Scientist: Our target is a bacterial DUF2251 domain-containing protein: MAQLPLYLTSEIKDFTVGTPKVLESFSKHIPYGVVFEDDGDTGYFYAASQDGILDALHIYNVEDVSDKHIPNHVLILWDDACTIAALCINDYIHAVYDFVEQAGYCRNGFPEAGGEWVKVENRVLDDELLDKILSRKST

The starting binder is a nanobody, numbered sequentially rather than by an antibody scheme: EVQLVESGGGLVQPGGSLTLSCAASGFTSGPKLMAWYRQAPGKKRELVAFILFIGATIYMDSVKGRFTISRDNAKNSVYLQMNSLRAEDTAVYYCAAREGGGFQLSWGQGTLVTVSS

Structure prediction before any mutation:
Amino acid sequence: MAQLPLYLTSEIKDFTVGTPKVLESFSKHIPYGVVFEDDGDTGYFYAASQDGILDALHIYNVEDVSDKHIPNHVLILWDDACTIAALCINDYIHAVYDFVEQAGYCRNGFPEAGGEWVKVENRVLDDELLDKILSRKST
Amino acid sequence: EVQLVESGGGLVQPGGSLTLSCAASGFTSGPKLMAWYRQAPGKKRELVAFILFIGATIYMDSVKGRFTISRDNAKNSVYLQMNSLRAEDTAVYYCAAREGGGFQLSWGQGTLVTVSS
């Protein structure tokens, strides 16, 4: 089973956790996109479209991150069909938005889906689920 | 209890300007993401713009270059400066915001903007 390749669209090369920062990825070719935000206290990953703010994922509390002073490389990655978006920090995928299934997943599963994307009850991203998501092919 | 109160709507001629305001109260740590939506008669409510806690702004294509969203975190308030208004901007404008502990958006009751000669 072939794995979906993911392509870099946006990055921050020397990010310090807890320094307010935003990284976004929107494209002219699709009616939706994603936004990473560290507001100084909390890291978030959002999905948005012309219809609204579709979902929000809690990635980390700054207080709980060890080694905050170590530089971080933050990436937003998409598959070629622009159906899967991933937030990657230091080569580790922390969150995924699946725009076909209309679902967001993150390592802590928090917060529960409550907006227009209320389809999944458990949104914990583990390595098994990530492998399943990336093993699907878009046609 | 969480409340969002919009103001500043009214009747304006095409090409005119309005500033909408929204004051938020009842949020434990203050609102995080704040947004403006609008709904024209017989149409789905649509996102206009949103603003993140640190002030980064995202605009939908239909208003980019004409509208400016801003916020005052000390007042828990968000603003929408609307310039070069067109008839198709006629709608009820809703303020929305979320707290950091969950996704659920809280909504205001809306303020009517009418763009007509």

Which site are we discussing?

Colleague: A set of target strands and their adjoining loops. All the structures and binding changes here are computed, not measured.

Scientist: The start has no reliable pose, so the contacts of Thr57 in CDR2 are unknown. Is T57A expected to increase affinity?

Colleague: Yes, a large increase is expected, making this the working design. Ala57 has no consistent target contact, so the effect may be indirect, perhaps through loop shape.

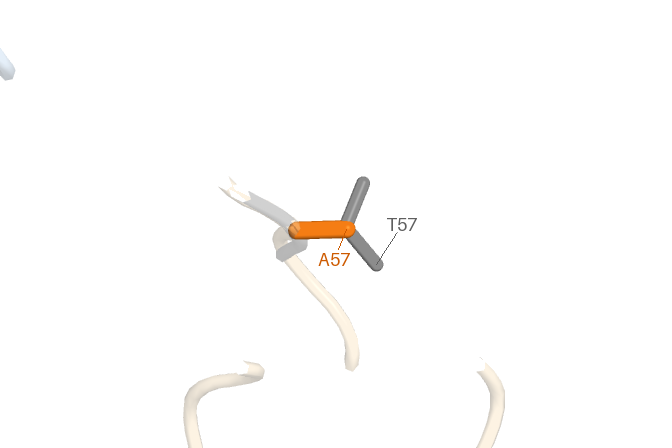
T57A, old side chain gray and new orange; target residues, blue in other close-ups, are too distant to draw. Throughout, dashed lines are the polar contacts of just the one model drawn; the text goes by what most predictions agree on, which may be fewer bonds.

Scientist: Gly102 in CDR3 makes no lasting contact. Is G102P likely to make the binder stickier?

Colleague: No, predicted binding is about unchanged, so glycine stays. Proline meets target Pro111 and Glu112, and binder Phe103 gains a backbone hydrogen bond to target Gly115, without evident benefit.

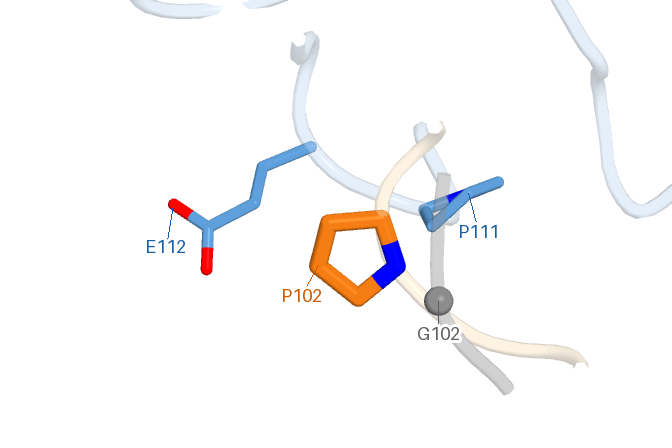
G102P with target Pro111 and Glu112.

Scientist: Ala56 in CDR2 rests on target Val22. Does A56D bring stronger binding?

Colleague: Yes, much stronger binding is predicted, and the edit is kept. Aspartate still touches Val22. Binder Leu52 and Ile58 now reach target Val35 and Glu24, respectively, and binder Ile54's backbone hydrogen-bonds to target Glu37. CDR2 may sit better as a whole.

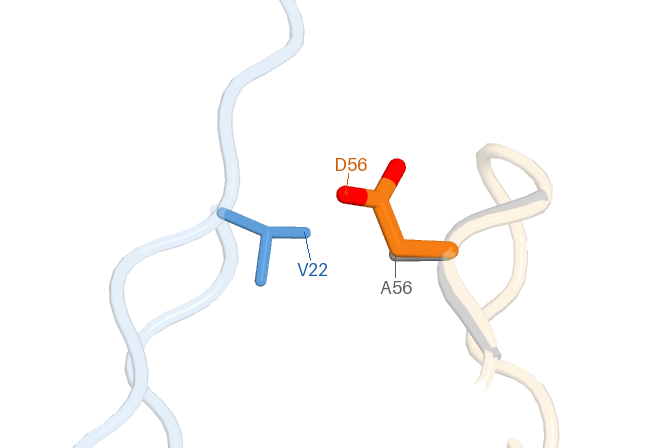
A56D with target Val22.

Scientist: Binder Gly102 now grazes target Pro111. After G102N, does the nanobody bind more or less avidly?

Colleague: Apparently neither in the model, so the working design stands. Asparagine also just brushes Pro111, its amide apparently finding no partner.

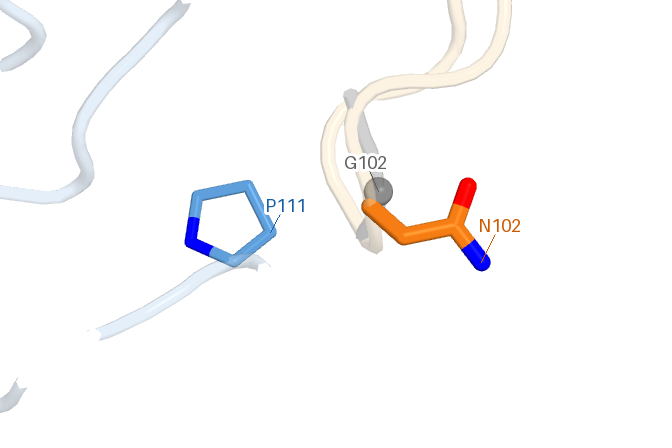
G102N with target Pro111.

Scientist: Arg98 in CDR3 hydrogen-bonds to target Tyr46 and lies against it and Ala56, while binder Gly102 skims target Pro111. Is R98W/G102P expected to raise affinity?

Colleague: Yes, an increase is expected, and both edits carry forward. Trp98 gives up the hydrogen bond but contacts target Tyr44, Tyr46 and Ala56. Pro102 meets target Glu112, and binder Phe103 makes the backbone bond to target Gly115. Since G102P alone was neutral earlier, the likelier contributor is tryptophan, whose broad ring suits a tyrosine patch.

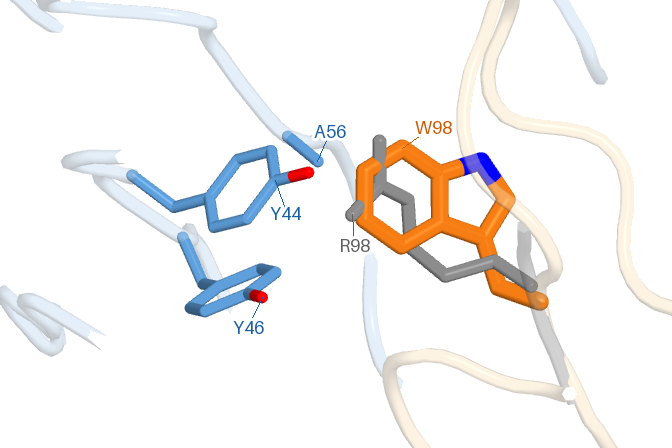
R98W with target Tyr44, Tyr46 and Ala56.

Scientist: Binder Asp56 touches target Val22. Is D56L likely to make the nanobody stickier?

Colleague: No, it is predicted to be far less sticky, so aspartate stays. Leucine still meets Val22, but binder Leu52 and Ile58 both lose target Val35. A hydrophobic match for valine may nonetheless unsettle neighboring packing.

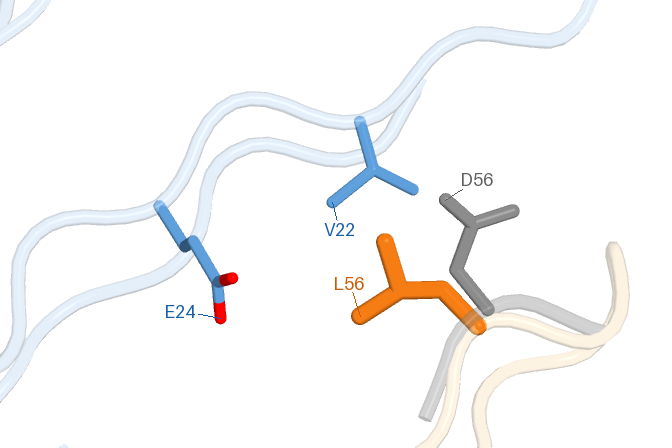
D56L with target Val22 and Glu24.

Scientist: Leu33 in CDR1 sits against target Tyr46 and Ile53. Does L33D strengthen binding?

Colleague: No, modelled binding weakens sharply, and leucine is retained. The variant has no dependable pose. Burying a carboxylate against those hydrophobic surfaces would probably strip away its water with little compensation.

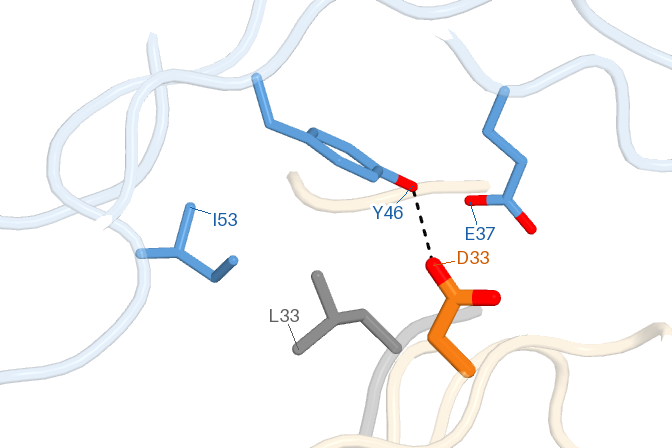
L33D with target Glu37, Tyr46 and Ile53.

Scientist: Ile54 in CDR2 contacts target Pro20, Lys21, Val22 and Asp39, with a backbone bond to Glu37. Binder Trp98 covers target Tyr44, Tyr46 and Ala56. After I54N/W98R, does the nanobody bind more or less avidly?

Colleague: Far less avidly, the prediction suggests, so neither is kept. The pose shifts: Asn54 touches only target Pro20, hydrogen-bonding to its backbone, and Arg98 forms a salt bridge with target Glu37. Binder Leu33 loses both its partners. New polar contacts seem unable to replace the hydrophobic packing, though neither edit can be blamed alone.

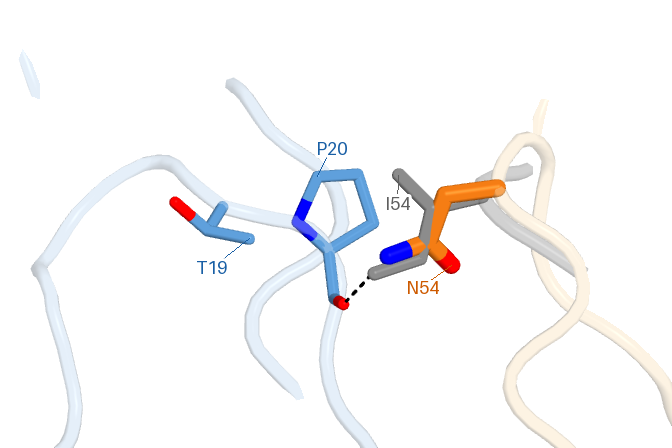
I54N with target Thr19 and Pro20, the earlier binder overlaid on the variant's pose.

Scientist: Phe53 in CDR2 leans on target Asp39, and its backbone hydrogen-bonds to target Glu37. Is F53Y expected to increase affinity?

Colleague: No real change is expected, so phenylalanine remains. Tyrosine preserves both interactions, and its hydroxyl appears to add nothing.

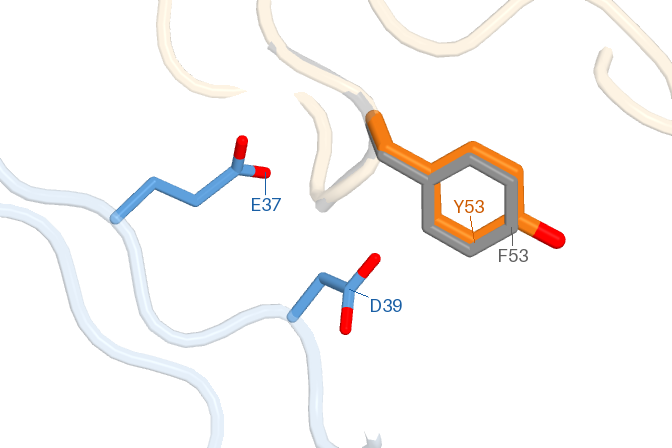
F53Y with target Glu37 and Asp39.

Scientist: Ile58 in CDR2 spans target Glu24, Phe26 and Val35. Is I58L likely to give a stickier binder?

Colleague: No, a less sticky one is predicted, and isoleucine stays. Leucine holds only Phe26, and binder Leu52 loses target Val35. Despite new contacts elsewhere, moving the side chain's branch point probably spoils the local fit.

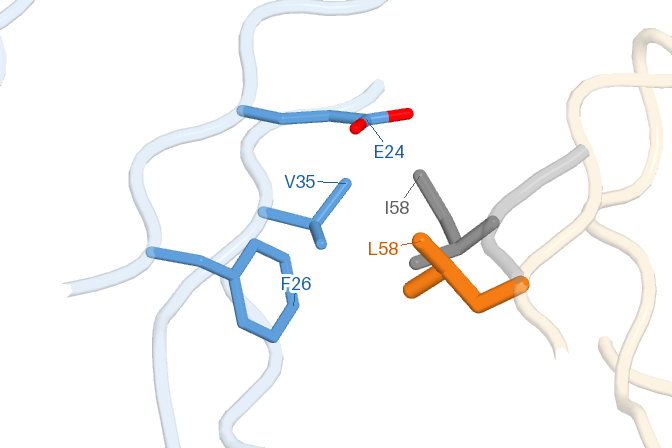
I58L with target Glu24, Phe26 and Val35.

Scientist: Back to binder Phe53, beside target Glu37 and Asp39. Does F53D bring stronger binding than the working design's?

Colleague: No, computed binding roughly matches it, and the edit is set aside. Aspartate sits near the like-charged Asp39, and the backbone bonds from binder positions 53 and 54 to Glu37 disappear. The contacts don't explain why that is tolerated.

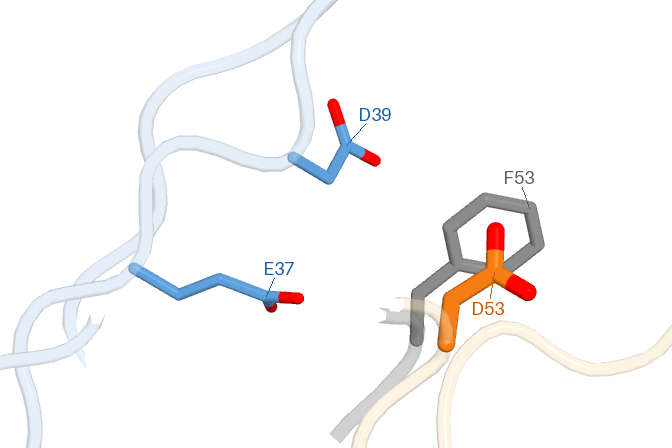
F53D with target Glu37 and Asp39.

Scientist: Binder Pro102 rests against target Glu112. After P102A, is binding more or less avid?

Colleague: Apparently neither, by prediction, so proline stays. Alanine only grazes target Pro111 and Glu112. Proline's rigidity seems dispensable, which supports Trp98 as the source of the earlier gain.

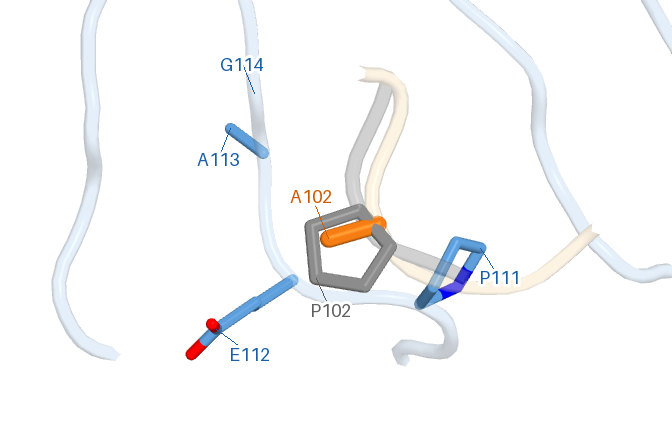
P102A with target Pro111, Glu112, Ala113 and Gly114.

Scientist: Gly101 in CDR3 lightly brushes target Pro111. Is G101H expected to improve affinity?

Colleague: No, about the same affinity is expected, and glycine remains. Histidine makes fuller contact with Pro111, but extra packing on this target loop again seems to count for little.

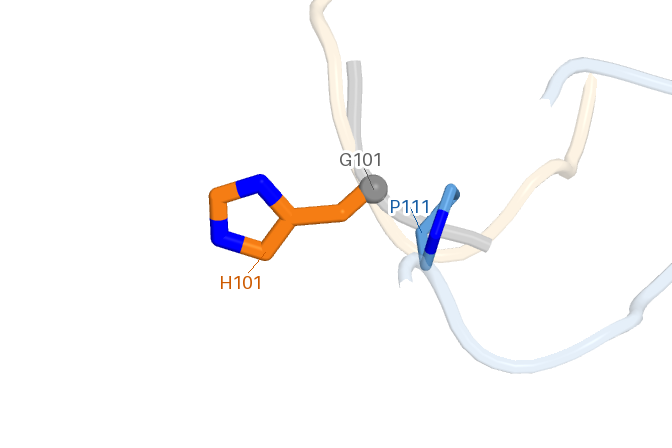
G101H with target Pro111.

Scientist: Binder Phe53 still contacts target Glu37 and Asp39. Is F53L likely to add stickiness?

Colleague: No, predicted stickiness is much the same, so the working design holds. Leucine keeps both interactions, though binder Ile54 loses its bond to Glu37. Position 53 apparently needs no aromatic ring.

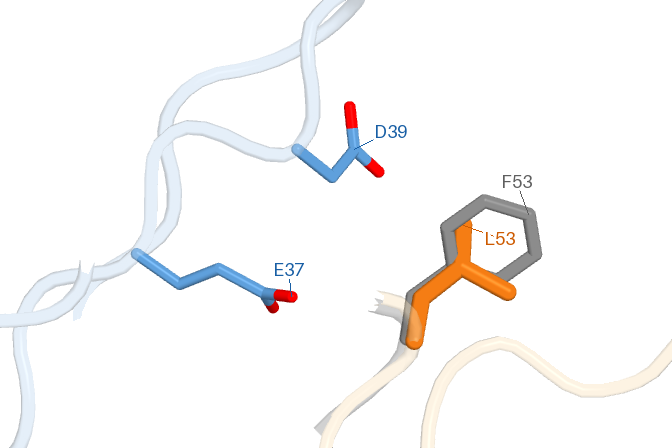
F53L with target Glu37 and Asp39.

Scientist: Binder Asp56 lies against target Val22. Does D56F produce stronger binding?

Colleague: No, modelled binding is about level, and aspartate is retained. Phenylalanine touches target Val22 and Glu24. Binder Leu52 loses target Val35, but binder Ile58 keeps it, which may distinguish this trial from D56L. Neither charge nor size alone explains this position.

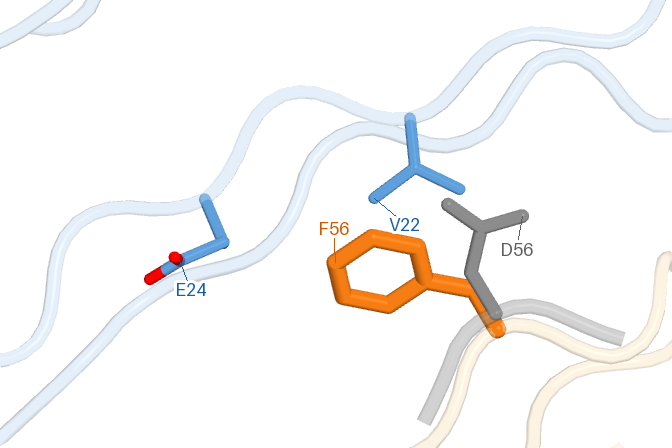
D56F with target Val22 and Glu24.

Scientist: Phe50 in CDR2 nestles among target Phe26, Val35, Ala48 and Ile53, while binder Asp56 meets target Val22. After F50Y/D56N, does the nanobody bind more or less avidly?

Colleague: Much less avidly in the model, so both are dropped. Asn56 keeps Val22, but Tyr50 touches only target Gly52 and Ile53. Binder Leu33 loses target Tyr46, and framework Tyr37 loses target Gly52 and its hydrogen bond to the target's Ile53 backbone. The added hydroxyl may be responsible, though this trial cannot separate the edits.

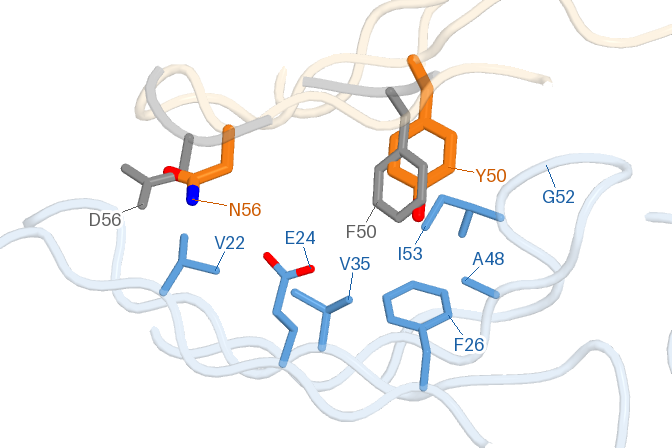
F50Y/D56N with target Val22, Glu24, Phe26, Val35, Ala48, Gly52 and Ile53.

Scientist: Binder Phe50 occupies that same hydrophobic patch, and Gln104 in CDR3 skims target Gly115. Is F50Y/Q104H expected to increase affinity?

Colleague: No, a large decrease is expected, and neither carries forward. His104 has no persistent contact. Tyr50 again meets only target Gly52 and Ile53, with the same losses at binder Leu33 and Tyr37. F50Y is never tried alone, but the repeated pattern suggests the patch cannot accommodate its polar hydroxyl.

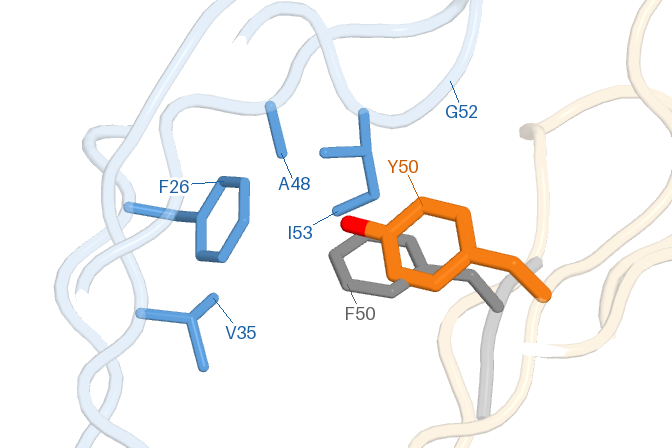
F50Y with target Phe26, Val35, Ala48, Gly52 and Ile53.

Scientist: Phe103 in CDR3 lies along target Ile53, Leu54, Asp55 and Ala56, bonding backbone to backbone with target Gly115. Is F103M likely to make the binder stickier?

Colleague: No, predicted binding is essentially unchanged, so phenylalanine stays. Methionine keeps all those partners except Leu54, suggesting a flexible hydrophobic chain can stand in for the ring.

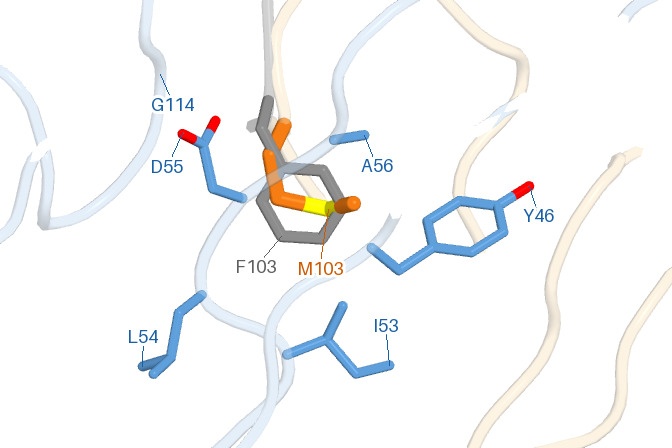
F103M with target Tyr46, Ile53, Leu54, Asp55, Ala56 and Gly114.

Scientist: Which design comes out best overall?

Colleague: The one carrying A56D/T57A/R98W/G102P. It has a confidently modelled interface and is predicted to bind far better than the start. Its sequence is: EVQLVESGGGLVQPGGSLTLSCAASGFTSGPKLMAWYRQAPGKKRELVAFILFIGDAIYMDSVKGRFTISRDNAKNSVYLQMNSLRAEDTAVYYCAAWEGGPFQLSWGQGTLVTVSS

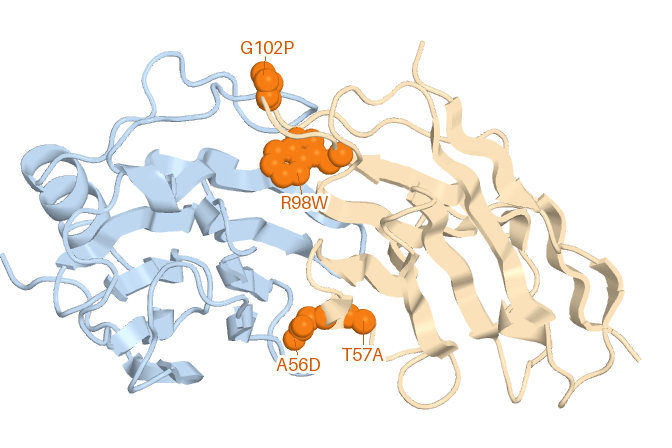
The whole final complex, target pale blue and binder pale orange, with side chains that differ from the start as orange spheres.

Scientist: What does this target want from a binder?

Colleague: The predictions favor closely fitted hydrophobic side chains across its strands: binder Leu33 on target Tyr46 and Ile53, binder Phe50 and the beta-branched Ile58 on target Phe26 and Val35, and binder Trp98 on target Tyr44 and Tyr46. The binder's Leu52, Ile54 and framework Tyr37 extend that surface, with phenylalanine or methionine at 103.

They also favor alanine over threonine at binder position 57, and aspartate or phenylalanine at 56, while 53, 101 and 102 tolerate the replacements tried. They argue against aspartate at 33, leucine at 56 or 58, polar replacements at 54 and 98 together, and probably tyrosine at 50.